# How a helical minibinder fits a glycosyl transferase family 28 domain

The starting design is a 64-residue, three-helix minibinder. It lies across a mostly helical surface of its target, a glycosyl transferase family 28 C-terminal domain-containing protein from Lactobacillaceae.

Target sequence: MIFVTVGTHEQPFDRLLREVDKLIEKKVITEKVIMQTGFSKYTPKNAEWKSFLSYDQMDQMIVSSHIVISHGGPASFLNVMSQGKTPIVVPRLSEFHEHVNDHQLIFVQQLIDRGYDIKLVNPIDNLGDTIKQYDKHAESYKSHNSQFMDSFENVVHDLF

Starting binder: MSKVLEFLVEILDLALEGKLDSEKFKEIREKVKKLMSYAQPEDYDFVEDFLDTIEKKIVKEENQ

Computed backbone of the complex, before any changes:
């Protein structure tokens, strides 16, 4: 099952919902899809959907899903990572009026640069290929985290 | 904001290594607040969402 979440930000994220619907119609996605649509105006045609989920329902959807496609809100994609899964992240972008700034993109890119295992999708046209190749991802997250700890302890010490 | 976001990455690493507790995280919130002293209101929502997420993880681990 694939779970898609756009979060609860008041600006719509129709661009993600439309792309996933298109991929289902084209048979790029053939497994069951459930979408959390938030305040978005687009209504999915090829998937089950609900506007809002409780925290417990969100956690259950993430646990039950083979692939989670998340917006770039930290609470959302970090929850996926905390479940031992590699999130596919499609950031909300200011150029599409999905957020007032591009902090989602910038932060996710910084995490990837540090070796965190995240599949960033920008431009959205890459989403289909990212889904097709998902099962071939690397385990770089654990290796980077171990090496980073020695360096980071020195930085944190200087801050405190 | 770039420096603040870089610091959030470092906070995440500490949290995942289990090196943060509630007392140390209170100090981290104060440091982040100082780093954001000239930030725009819309910048605070992203940072607070992150810090709240990390705090929930810390509390969950302390209760295990």
């Amino acid at each position: 099952m694939i779970f898609v979440t756009v979060g609860t930000h008041e600006q719509p994220f129709d661009r993600l919902l439309r792309e996933v619907d298109k991929l289902i119609e084209k048979k790029v996605i053939t497994e069951k899809v459930i979408m959390q649509t938030g305040f978005s105006k687009y209504t999915p045609k090829n998937a089950e959907w609900k506007s809002f989920l409780s925290y417990d329902q969100m956690d259950q959807m993430i646990v039950s899903s083979h692939i989670v496609i998340s917006h770039g809100g930290p609470a959302s994609f970090l929850n996926v990572m905390s479940q031992g899964k590699t999130p596919i992240v499609v950031p909300r972008l200011s150029e599409f009026h999905e957020h007032v700034n591009d902090h989602q993109l910038i932060f996710v890119q910084q995490l990837i640069d540090r070796g965190y295992d995240i599949k960033l999708v920008n431009p959205i046209d890459n989403l289909g290929d990212t889904i097709k190749q998902y099962d071939k991802h690397a385990e770089s997250y654990k290796s980077h985290n171990s090496q980073f700890m020695d360096s980071f302890e020195n930085v944190v010490h200087d801050l405190f | 904001m770039s420096k603040v976001l870089e610091f959030l990455v470092e906070i995440l690493d500490l949290a995942l290594e289990g090196k943060l507790d509630s007392e140390k995280f209170k100090e981290i919130r104060e440091k982040v607040k100082k780093l954001m002293s000239y930030a725009q209101p819309e910048d605070y929502d992203f940072v607070e969402d992150f810090l709240d997420t990390i705090e929930k993880k810390i509390v969950k681990e302390e209760n295990q």

Binder helix 1 runs along the target's F107, L111 and Y116, while helix 3 covers P74, A75, L78 and H103. Parts of helices 1 and 2 also lean on the target's C-terminal stretch, from M149 to F160. All structures and binding effects here are model predictions, not experimental findings.

Each candidate is made from, and compared with, the best design so far, called the parent. Mutations are always in the binder.

## The hydrophobic face and its edges

The first candidate combines I28K with F50I and is a poorer predicted binder. In the parent, I28 rests against target F160, and F50 fits among target P74, L78 and F107. The mutant cannot be placed reliably. Adding a charge at one nonpolar contact and removing a ring from another could each be costly, but the pair does not separate them.

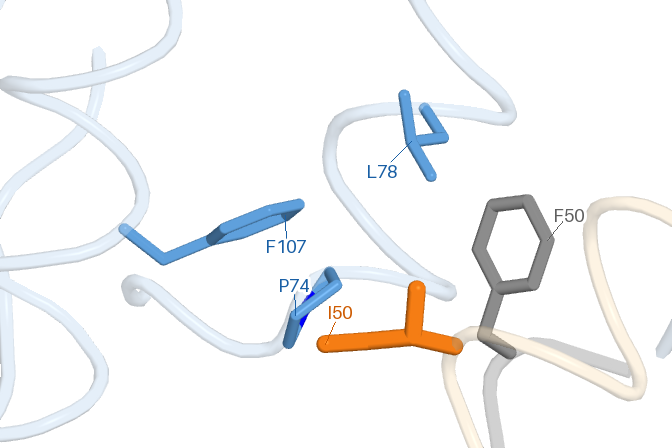
F50I beside target P74, L78 and F107, with the old side chain in gray, the new one in orange and target residues in blue. Throughout, dashed lines are the polar contacts of just the one model drawn; the text goes by what most predictions agree on, which may be fewer bonds.

E61M, near the end of helix 3, leaves predicted binding about the same. The glutamate has no stable partner, and the methionine only grazes target L159. The binder also shifts, losing the contact of L12 with target L111 and part of D13's hold on target Y116. The starting design remains the parent.

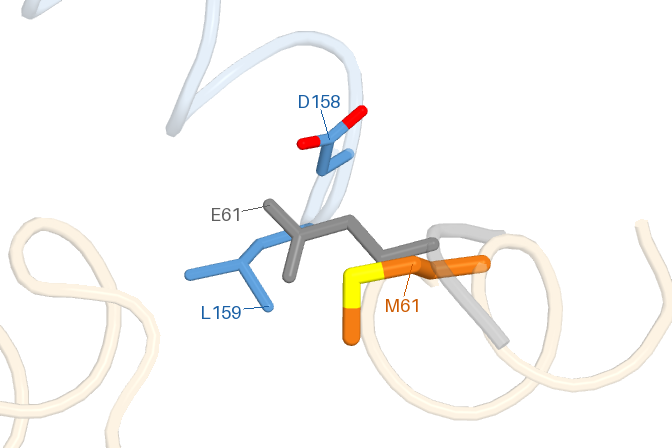
E61M near target D158 and L159, with the old binder overlaid on the new pose.

L16V, in helix 1, is expected to help. Leucine packs against target Y116, whereas the shorter valine hardly reaches it, so the local contacts do not explain the gain. Less bulk may let the helix settle differently: binder D13 now also makes a salt bridge with target R114. L16V is carried forward.

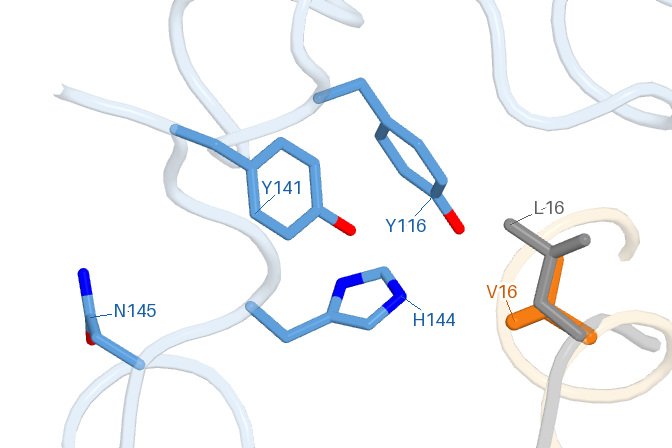
L16V with target Y116, Y141, H144 and N145.

## Around target Y116 and F107

With S2Y and D13L, predicted binding is much weaker. S2 only brushes target Q110, but D13 pairs with target R114, hydrogen-bonds to Y116, including through the backbone, and packs against Y116 and F152. The model finds no dependable pose for the mutant. Leucine has neither aspartate's charge nor its side-chain oxygens, making D13L the likelier cause, though S2Y may contribute.

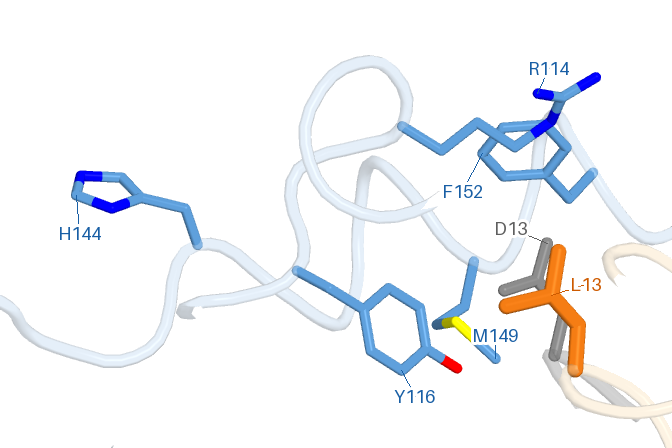
D13L among target R114, Y116, H144, M149 and F152.

F46H makes the design far less likely to bind, by the model. The parent's phenylalanine sits on helix 3 against target P74, H103, Q104 and F107, and with histidine the binder's position becomes uncertain. Histidine is still aromatic but is smaller and more polar, which suggests that this site needs a broad nonpolar face.

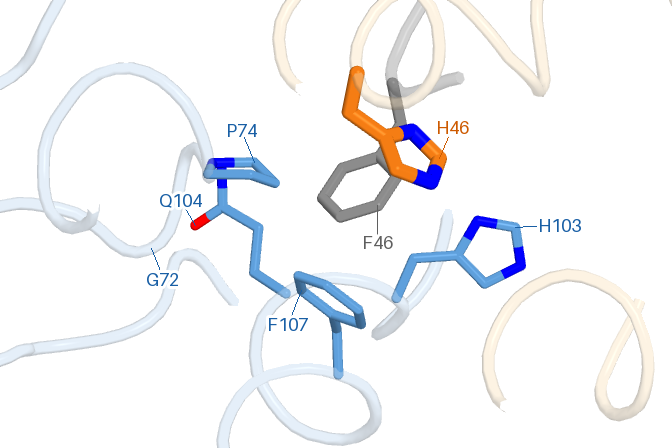
F46H surrounded by target G72, P74, H103, Q104 and F107.

The D13M candidate is predicted to bind much more weakly. Aspartate's polar links to target R114 and Y116 give way to a complex the model cannot settle. Methionine is flexible and could in principle pack against the nearby rings, so the result implies that packing is no substitute for the carboxylate. It also shows that changing position 13 alone is enough for a large loss.

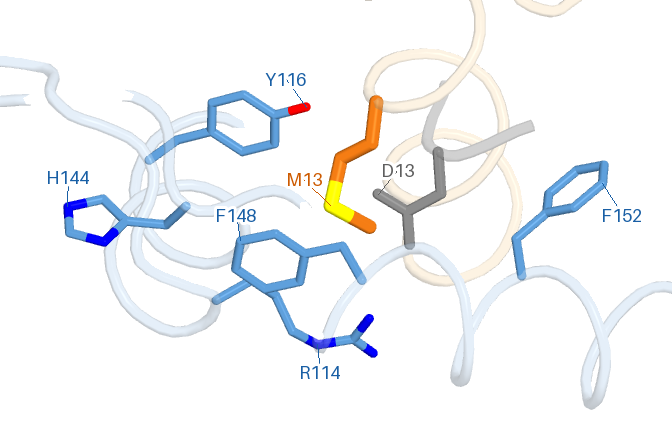
D13M with target R114, Y116, H144, F148 and F152.

Pairing L5K with L12V is expected to hurt badly. In the parent, L5 lies on target I106 and F107, and L12 reaches target L78, L111 and Y116. No trustworthy arrangement emerges for the mutant. Lysine brings charge to a greasy patch, while valine has less reach and suits helices less well than leucine. Either or both could be responsible.

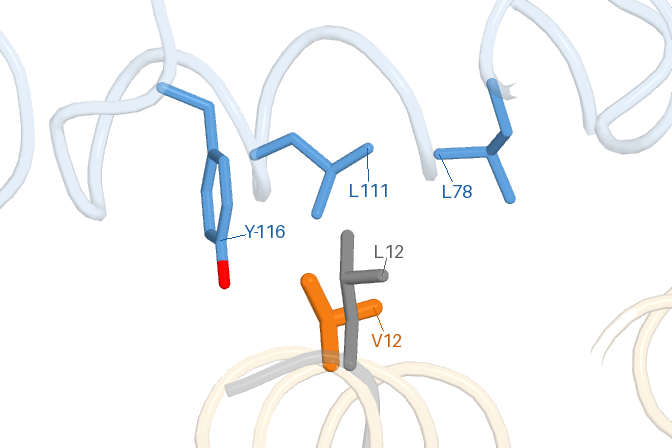
L12V near target L78, L111 and Y116, with the variant overlaid on the earlier design's pose.

E10D plus E30K makes little difference to predicted binding. Position 10 trades packing on target V155 for a salt bridge with R114, and binder L5 picks up target H103. Position 30, in helix 2, has no lasting target contact in either form. A new salt bridge need not be a net gain, perhaps because charges must shed water to pair. Neither mutation is kept.

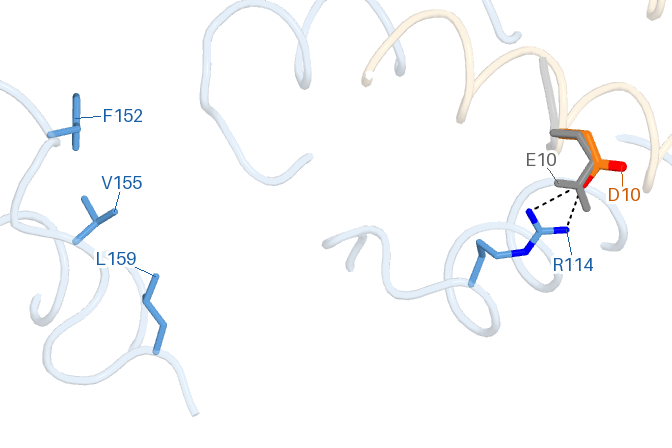
E10D with target R114, F152, V155 and L159.

## Helix 3 and its neighbors

K31G together with K56R gives a poorer predicted binder. Glycine loses K31's faint contact with target L159, while arginine skims target Y55, as lysine does, and also A75. The pose moves: binder L5 gains target H103, but D13 loses its backbone hydrogen bond to target Y116. Glycine may loosen helix 2, or arginine may fit poorly on helix 3.

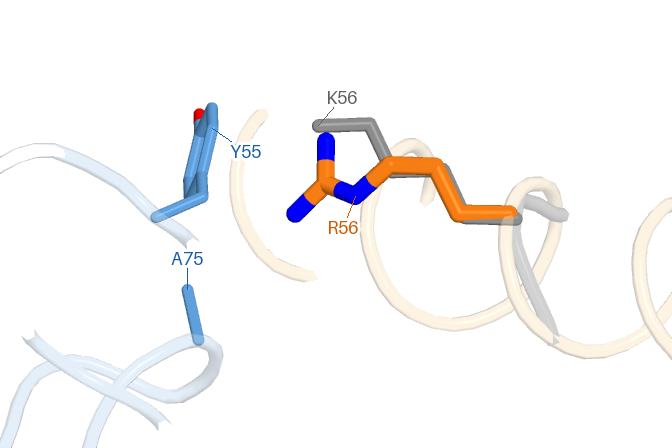
K56R beside target Y55 and A75.

Predicted binding is far weaker with D13E and F46N. These alter both the polar anchor at target R114 and Y116 and the ring against target P74 and F107, and the binder has no well-defined placement afterward. Glutamate keeps the charge but extends its reach, and asparagine is small and polar. Given F46H, F46N could account for the loss, so whether position 13 accepts glutamate stays open.

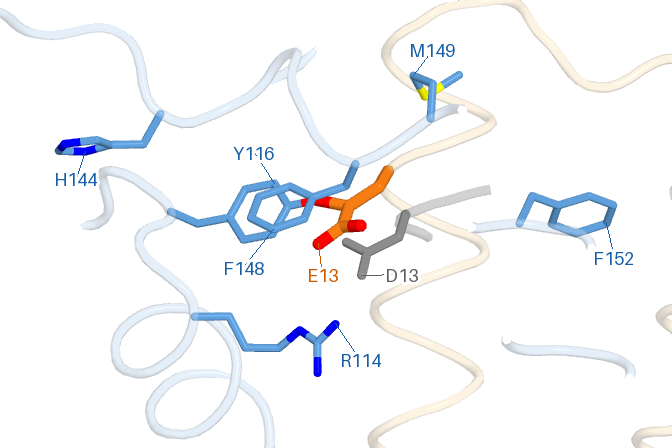
D13E among target R114, Y116, H144, F148, M149 and F152.

A candidate carrying M1S and F50I is much less likely to bind, by the model. The parent's M1 touches target H103, and its F50 spans target P74, L78 and F107. The mutant's contacts cannot be read with confidence. Both candidates containing F50I lose ground, which points to a need for the ring, although each also carries another mutation.

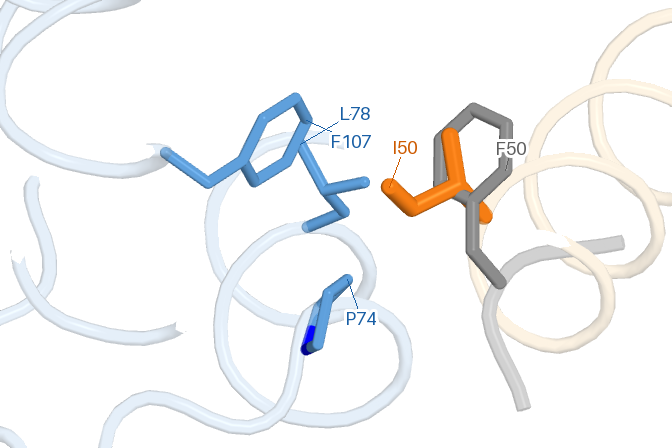
F50I against target P74, L78 and F107.

## Around target H103 and F152

With L5Y and E61M, the design is predicted to bind more tightly. Tyrosine keeps leucine's contacts with target I106 and F107, extends to H103 and Q110, and hydrogen-bonds to H103. A ring with a polar tip plausibly suits this border between nonpolar and polar surface. M61 packs against target F152 and V155, where glutamate has no steady contact.

The binder shifts, and its V9 and D43 lose their packing on target F107 and H103, respectively. E61M alone is neutral in the starting design, but the parent has since changed and the methionine sits differently, so neither mutation gets sole credit. Both join L16V in the new parent.

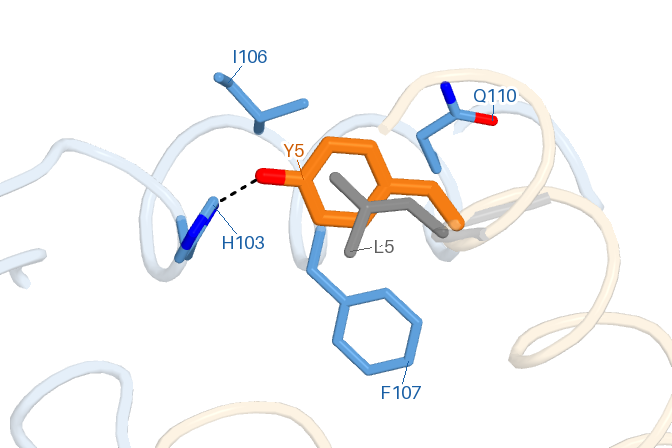
L5Y with target H103, I106, F107 and Q110, with the old binder overlaid on the new pose.

E42G is expected neither to help nor to hurt. The glutamate rests against target V100, whereas glycine makes a backbone hydrogen bond to target N101. The exchange may roughly balance, or this outlying position may simply contribute little. The parent keeps E42.

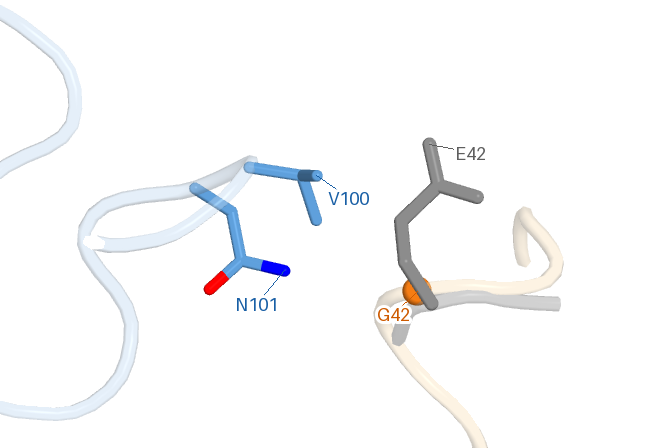
E42G next to target V100 and N101.

Combining K56R and K57Q produces a much poorer predicted binder. In this parent, K56 has no consistent target contact, while K57 lies against target F152. The model cannot place the double mutant with any assurance. Contacts alone would cast suspicion on K57Q, but the pair cannot establish that.

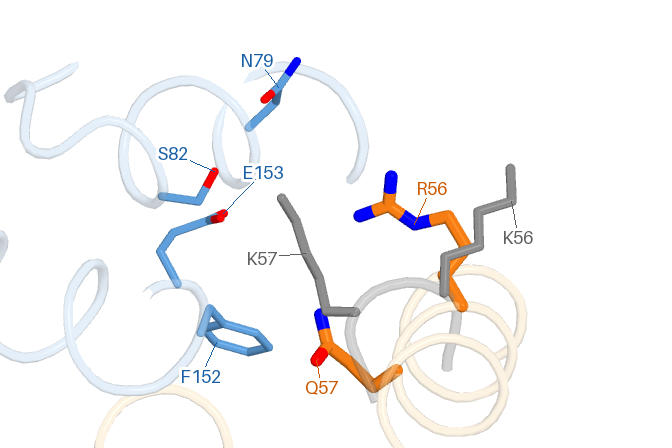
K56R and K57Q near target N79, S82, F152 and E153, with the variant overlaid on the earlier design's pose.

K56R by itself is expected to hurt severely. It preserves the positive charge and replaces a lysine with no steady partner, yet the binder no longer finds a convincing pose. The contacts do not explain this. A conservative swap outside the visible contacts can still matter.

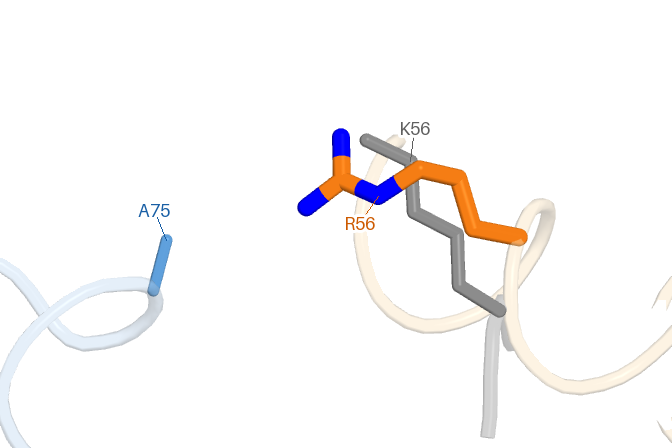
K56R near target A75, with the variant overlaid on the earlier design's pose.

With K57Q alone, predicted binding is much weaker. Lysine's packing against target F152 is replaced by an ill-defined complex. Its long hydrocarbon stem and positive tip can both interact favorably with an aromatic ring, and the shorter, neutral glutamine may do this less well. Each half of the K56R and K57Q pair is thus damaging on its own.

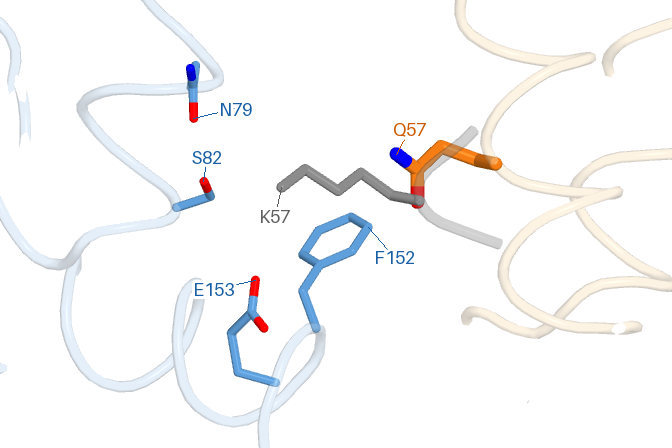
K57Q near target N79, S82, F152 and E153, with the variant overlaid on the earlier design's pose.

The candidate with I54M and K57Q is predicted to bind more weakly than the parent. Position 54 only grazes target L78 with either side chain. Q57 lightly touches target N79, S82 and F152, in place of lysine's firmer packing on F152. The loss is smaller than with K57Q alone, so I54M may compensate in part, though its contacts do not show how. The parent stays.

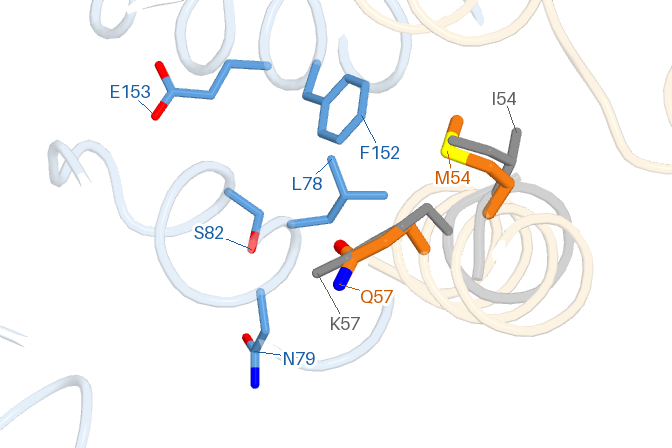
K57Q and I54M with target L78, N79, S82, F152 and E153.

## The whole interface

The best design carries L16V, L5Y and E61M. It is a far better predicted binder than the starting design, and its interface is modelled with confidence.

Final binder: MSKVYEFLVEILDLAVEGKLDSEKFKEIREKVKKLMSYAQPEDYDFVEDFLDTIEKKIVKMENQ

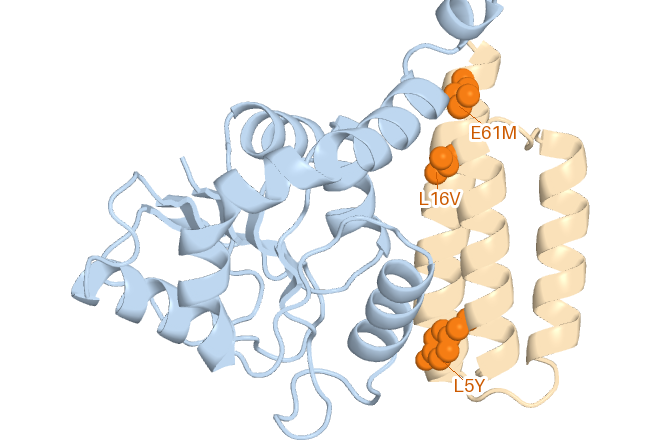
The final complex, with the target in pale blue, the binder in pale orange and side chains that differ from the start as orange spheres.

The predictions favor a broad hydrophobic face over target P74, L78, F107 and L111. Binder F46 and F50 supply it from helix 3, and L8, V9 and L12 from helix 1. The case for phenylalanine is direct at position 46, while the evidence for F50 and L12 comes from paired mutations. Beside this face, the predictions favor aspartate at position 13, bonded to target R114 and Y116.

Around that center, the model prefers valine to leucine at position 16, where it ends up against target Y116 and F148, with a backbone hydrogen bond to S151. It also favors the combination of binder Y5, reaching target H103, and M61, lying on target F152 and V155. Positions 56 and 57 do best with lysine among the residues tried.

The clearest changes to avoid are a nonpolar residue at binder position 13, a smaller polar one at 46, arginine at 56 and glutamine at 57. Shrinking the other central hydrophobic side chains, or putting a charge among them, also looks unfavorable for predicted binding.